# Reading the interface between a minibinder and a DUF427 protein

The starting design was an 86-residue helical minibinder that laid its first two helices against a DUF427 domain-containing protein. All structures here were predicted, and every verdict on binding was computed from their interfaces rather than measured.

Target sequence: MTNTAVLDAPGIATNGLVHLERHEGRVEVWSGAERIASSTRVIELHEVDVPVRLYFPREDVALARLRPIDGTTFCPFKGVASDYWALGSSADDAPVAWSYPEPISAFAPIGGHIAFYDALDIRPVAERA

Starting binder: STKRSILEIIMMANAALEIIDQYKDKNIINGAVATTRDYSKALQKKVKGKNPESYELYKRFIDILEKYEKTKDKTDLEKYYEELTQ

Folding the sequences together gives this model.
Amino acid sequence: MTNTAVLDAPGIATNGLVHLERHEGRVEVWSGAERIASSTRVIELHEVDVPVRLYFPREDVALARLRPIDGTTFCPFKGVASDYWALGSSADDAPVAWSYPEPISAFAPIGGHIAFYDALDIRPVAERA
Amino acid sequence: STKRSILEIIMMANAALEIIDQYKDKNIINGAVATTRDYSKALQKKVKGKNPESYELYKRFIDILEKYEKTKDKTDLEKYYEELTQ
């Protein structure tokens, strides 16, 4: 596994295509006036040619404000995403969040973390007023 | 570039092998392999007529995945992964 790394720390490159970093500071996720998540332990997933995705520790997400839904997808690099959530109670609601409970070992740090689609308002919080 | 294609195949082969070894549910394994095959076909199409080396690397990978889908024998996938990581 020449291009795989276990990532607990920022800047450990796996192969030049993908790496994980710890986000410096707080990030919040909002649905209108409702805060869905707030964390200082956010992991940034950097993939070549795609926007950075932010992964939140599960304990920093207000899961009571989200509805678990059925869904399973496979990423050829990260593995099985088998946890999905929507807002609201409609069966037609699109997912707003996903998780890899048991990611491919190179991505172990995002295990049990939750990421959000751009339908929610993802806000880095400035440390100064 | 050919280097990027090699790295993508290494990552996809590693992920496929981990899924094959990690899961007992054959529907999950088969879905993951089929998705990897189809993603590789899309990558192959993007390099057709532009990078013959990458095109052939994806062709070999796709053929190996299709053989796995028929035989459930991961040996060629393991060998290709090892070949690319040397």

Along binder helix 1, R4, L7, E8 and M11 gathered around target L17, with R4 also forming a salt bridge to target D49. Binder M11, M12 and A15 met target F77, while A15, E18 and I19 surrounded target I104. Binder E18 and Q22 hydrogen-bonded to target S105 and E102, respectively. From helix 2, A32 and T35 rested on target F74, and Y39 covered target P76 and F77.

## The contact faces of both helices

The first candidate, R4→K + E18→Y + I19→L, came out far behind the start in the prediction. Lysine preserved the salt bridge, but tyrosine lost the hydrogen bonds to target S105, and L19 met target F74 instead of I104. Losing those bonds plausibly contributed, though the changes could not be separated.

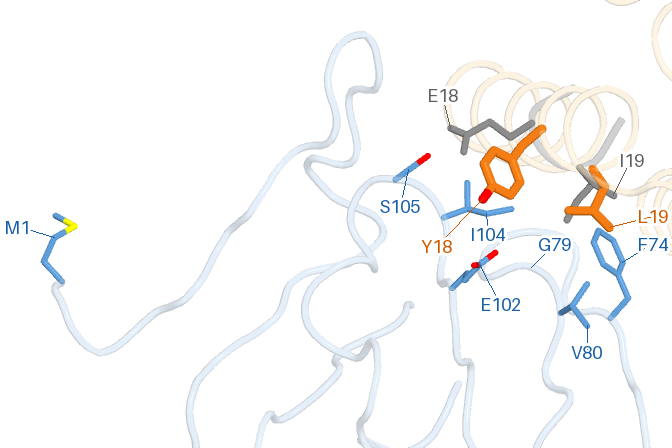
I19→L and E18→Y near target F74, I104 and S105, with old side chains gray, new ones orange and target residues blue. These views use one predicted model apiece and draw its polar contacts as dashes; the text follows the consensus of the predictions, so the two can differ.

M11→Y + A32→H + Y39→W was computed to be favorable and became the baseline, the design on which further changes were built. Where alanine had touched only target F74, histidine also reached P76 and G79 and hydrogen-bonded to the C75 backbone. Binder Y11 gave up target V18, and W39 kept tyrosine's partners. Better filling at position 32 was a likely contributor.

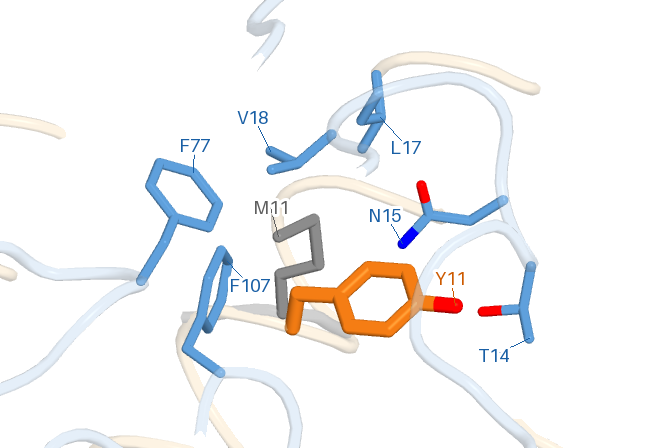
M11→Y among target N15, L17, V18 and F77.

H32→M + T35→Q + W39→Y was predicted to be tolerated, with no gain, so the baseline stayed. Methionine lost the bond to target C75 but covered the same patch, suggesting that coverage mattered there. Binder Q35 and Y39 kept their predecessors' partners, and a new bond from Y11 to the target N15 backbone may have compensated.

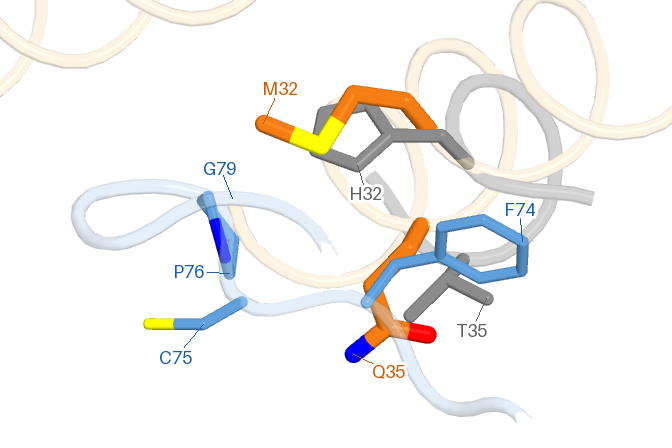
H32→M and T35→Q beside target F74, C75, P76 and G79.

E8→L + M12→V came out ahead in the prediction and was carried forward. Leucine added target F77 to the existing L17 contact, and probably suited those nonpolar neighbors better than a charged glutamate. The smaller valine still reached target P76 and F77. Binder Y11 meanwhile traded target N15 for A13 and gained a hydrogen bond to the F77 backbone.

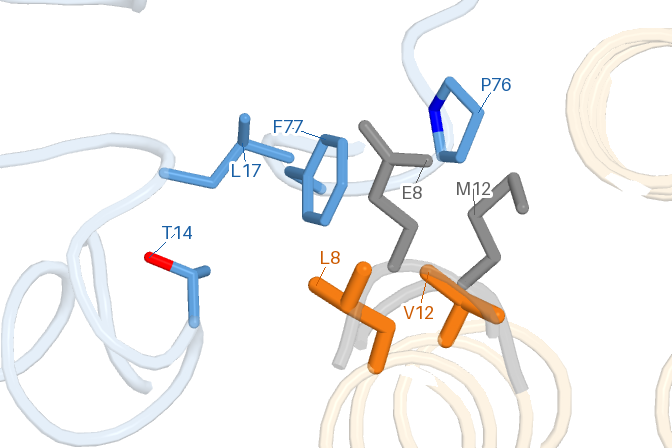
E8→L and M12→V facing target T14, L17, P76 and F77.

## Around target F77 and S105

V12→T + E18→Q + N27→H was computed to be strongly unfavorable. Glutamine kept one hydrogen bond to target S105 but lost the one to its backbone, perhaps because an amide has one accepting oxygen where a carboxylate has two. Threonine brought a polar group beside target P76 and F77, while binder position 27 still only grazed target F74.

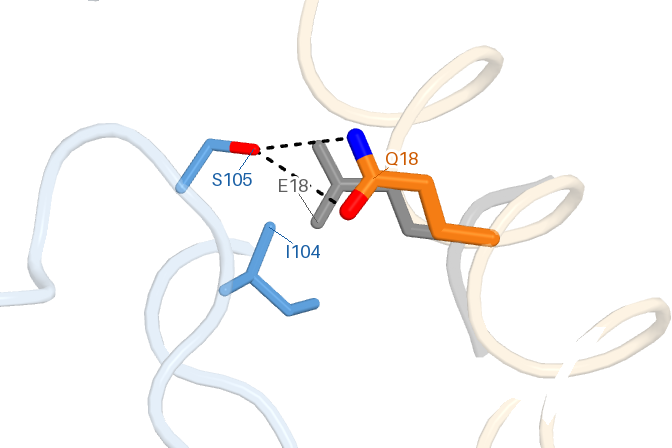
E18→Q beside target I104 and S105.

L7→I + V12→H + W39→V was predicted to be very damaging. Shrinking binder W39 removed its contact with target F77, and I7 met target A13 instead of N15. Histidine kept valine's partners but may have been too polar for them.

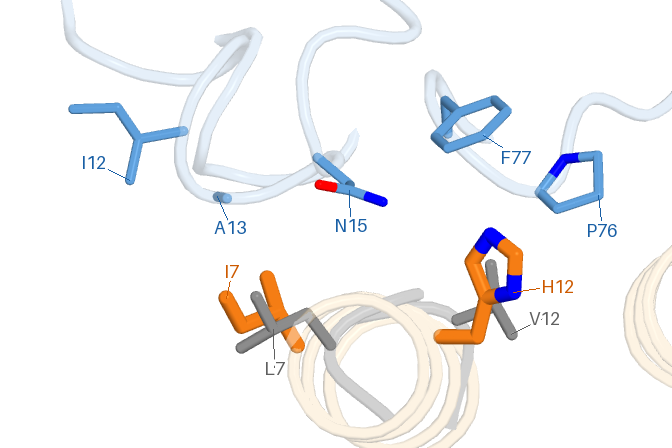
V12→H and L7→I near target A13, N15, P76 and F77.

The prediction put L8→F + Y11→F + I19→R far behind. Binder F8 lost target L17, and F11, lacking a hydroxyl, lost the bond to the target F77 backbone. Arginine reached the target E102 backbone, but binder Q22 lost its own bond to that residue and H32 left target F74, suggesting a wider disturbance.

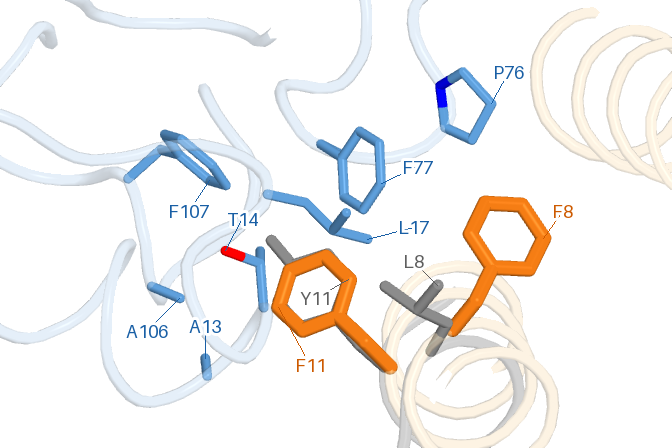
Y11→F and L8→F among target T14, L17, F77 and F107.

## Across target L17, P76 and I104

L8→Y + A15→Q + T35→D was computed to be highly unfavorable. The binder could not be placed reliably, leaving no new contacts to read. In the baseline, A15 lay against target I104 and T35 against target F74 and P76, so crowding and a buried charge were possible causes.

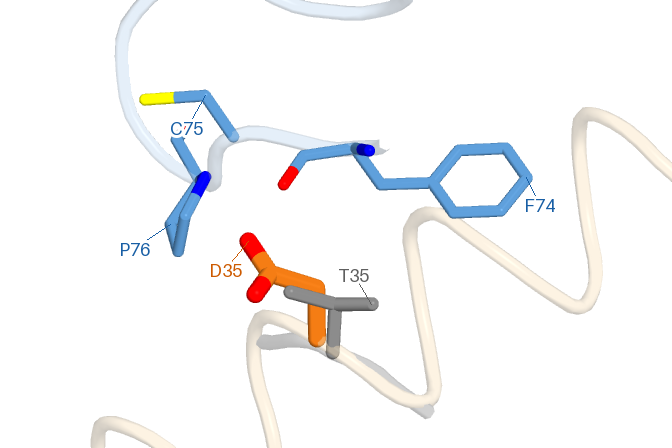
T35→D laid onto the earlier design's pose, beside target F74, C75 and P76.

L8→Q + E18→R + I28→M came out far behind in the prediction, with no dependable binding arrangement. Glutamine made the contact with target L17 and F77 polar, arginine reversed the charge facing target S105, and methionine replaced a side chain resting on target F74 and V80. Any of these could have contributed.

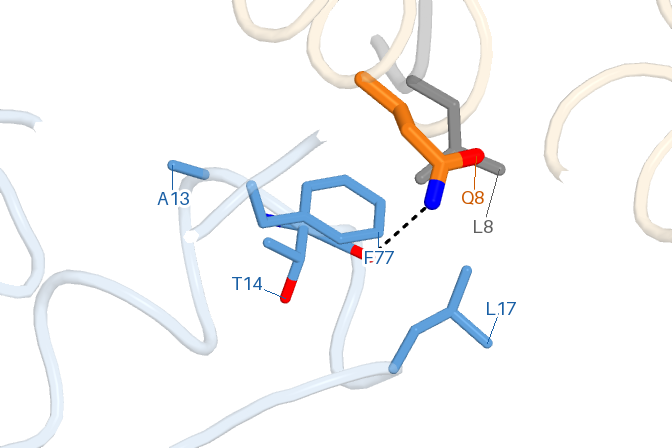
L8→Q with target A13, T14, L17 and F77.

E18→T + H32→V + T36→Y was predicted to be severely damaging, and the binder's placement was uncertain. Shorter side chains replaced those that had bonded to target S105 and C75, and tyrosine may have been too bulky beside target P76.

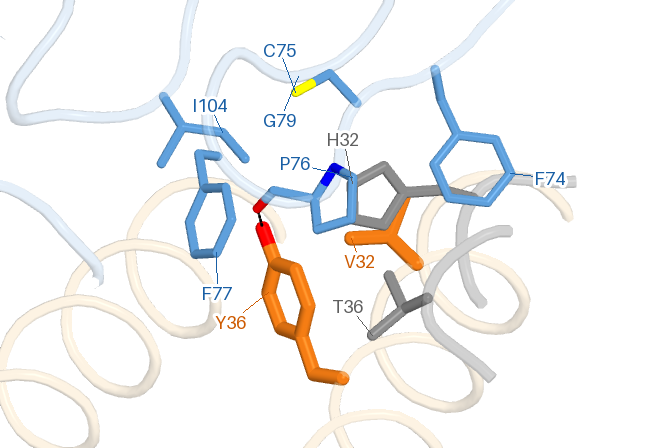
H32→V and T36→Y with target F74, C75, P76 and G79.

L8→E + T36→N was computed to be unfavorable by a wide margin. Asparagine still touched target P76, but glutamate kept only target L17, and binder Y11 lost both target A13 and its bond to F77. This undid contacts that had arrived with leucine, supporting a nonpolar preference at position 8.

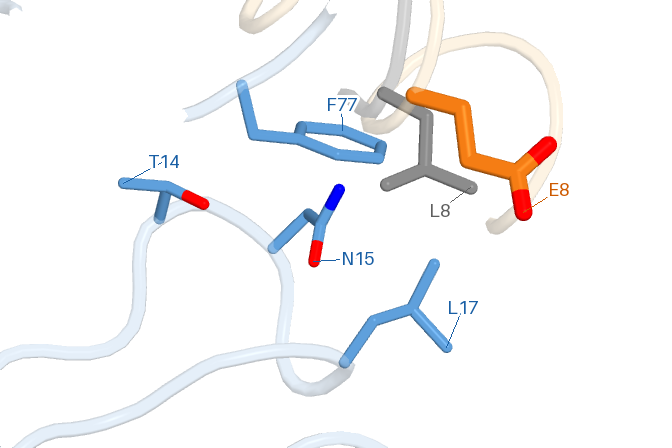
L8→E near target T14, N15, L17 and F77.

L7→Q + E18→L came out behind in the prediction. Glutamine only brushed target A13 and N15, while L18 scarcely reached target I104 and S105. A leucine side chain cannot hydrogen-bond, so the missing S105 bonds again offered an explanation.

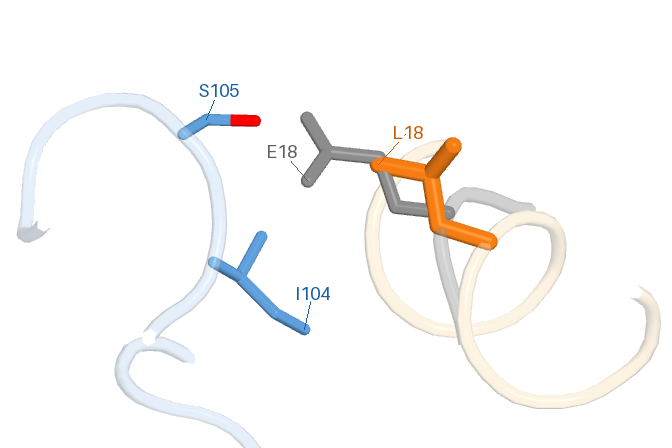
E18→L next to target I104 and S105.

## The surroundings of binder positions 11 and 32

Y11→F + E18→S + I19→L was predicted to be very damaging. Phenylalanine lost the bond to target F77, and serine, apparently too short, lost those to target S105. Leucine kept target I104 and took over the V80 contact from binder Y23.

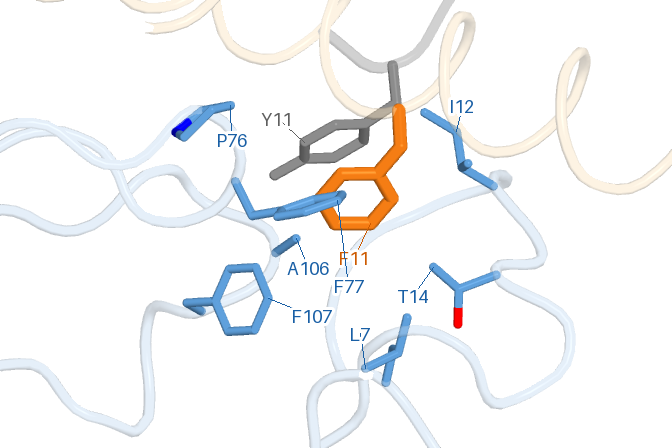
Y11→F among target I12, T14, F77, A106 and F107.

Y11→F + Q22→R came out about level in the prediction and was not adopted. The ring still nestled among target T14, F77, A106 and F107, and arginine bonded to the target backbone at E102 and P103. Unless arginine masked a loss, the tyrosine hydroxyl was dispensable, pointing to the accompanying changes in the earlier Y11→F candidates.

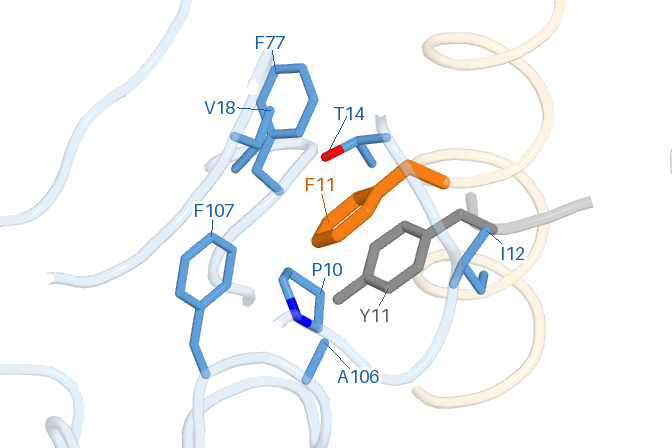
Y11→F surrounded by target T14, V18, F77, A106 and F107.

Y11→R + A15→M + H32→I was computed to be strongly unfavorable and yielded no trustworthy placement. Possible reasons included a charge in the largely nonpolar site of binder Y11, crowding at target I104, and removal of the side chain bonded to target C75.

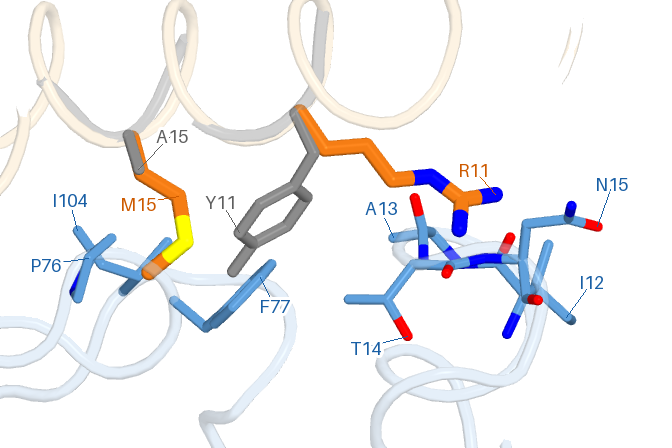
Y11→R and A15→M laid onto the earlier design's pose, near target T14, F77 and I104.

The prediction left L8→E + I19→V + H32→A far behind, with the complex too uncertain to interpret. Two changes restored starting residues that had made fewer contacts, and the third shortened a side chain touching target I104. Thinner packing on both helices was a reasonable guess.

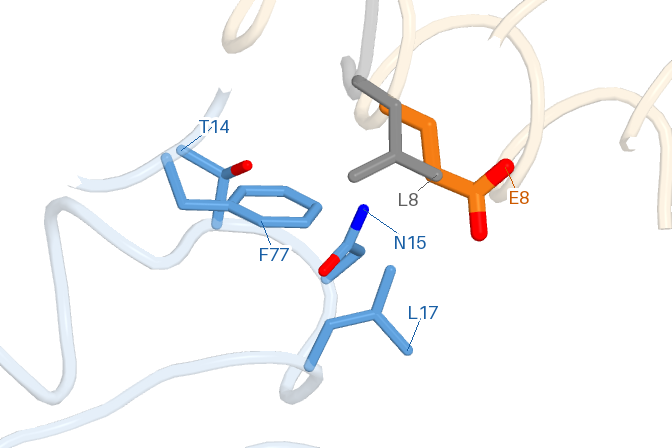
L8→E with target T14, N15, L17 and F77.

L7→Q + H32→W + T85→K was predicted to be advantageous and became the baseline. Tryptophan kept target F74, G79 and the C75 backbone bond while adding P76; like histidine, it offers a ring NH, but on a broader surface. Binder Q7 now bonded to the target I12 backbone, although L8 and V12 lost target F77. K85, on helix 4, made no lasting contact. No single change could claim the gain, but Q7's presence here suggested that E18→L had been the liability in their earlier pairing.

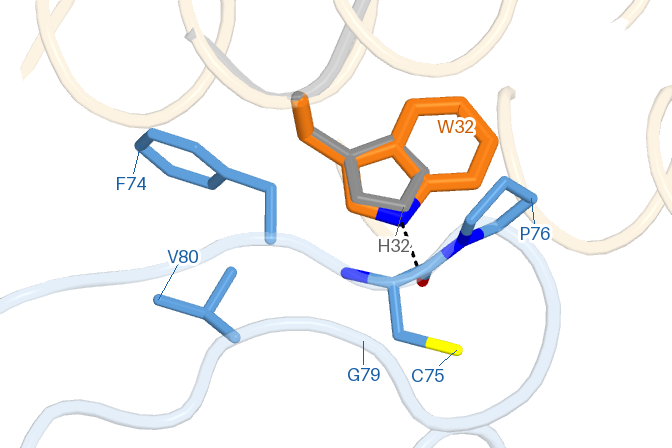
H32→W against target F74, C75, P76, G79 and V80.

## The whole interface

That candidate was the best overall, far ahead of the start in predicted binding and with a confidently modelled interface. It carried L7→Q + E8→L + M11→Y + M12→V + A32→W + Y39→W + T85→K.

Final binder: STKRSIQLIIYVANAALEIIDQYKDKNIINGWVATTRDWSKALQKKVKGKNPESYELYKRFIDILEKYEKTKDKTDLEKYYEELKQ

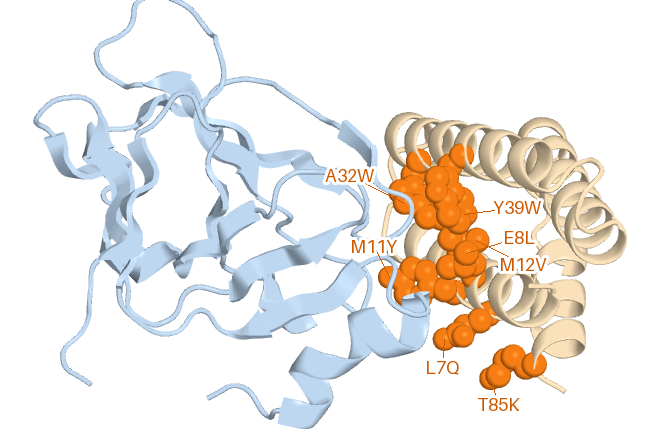
The final complex, with the target pale blue, the binder pale orange and side chains that differ from the start as orange spheres.

The predictions favored broad nonpolar coverage of target F74, P76 and F77, edged by hydrogen bonds. On binder helix 2, that meant a large side chain at 32, preferably a ring able to bond to the target C75 backbone, and an aromatic at 39. On helix 1, they favored leucine at 8, an aromatic at 11, a nonpolar residue such as valine at 12, and A15 and I19 against target I104. Glutamate was preferred at 18, facing target S105: every candidate replacing it fell behind, although none changed it alone.

The predictions argued against polar or aromatic replacements at binder position 8, charge at 11, 19 or 35, bulk at 15 or 36, and small or beta-branched residues at 32 and 39. Because changes always came in groups, each of these preferences remained an inference.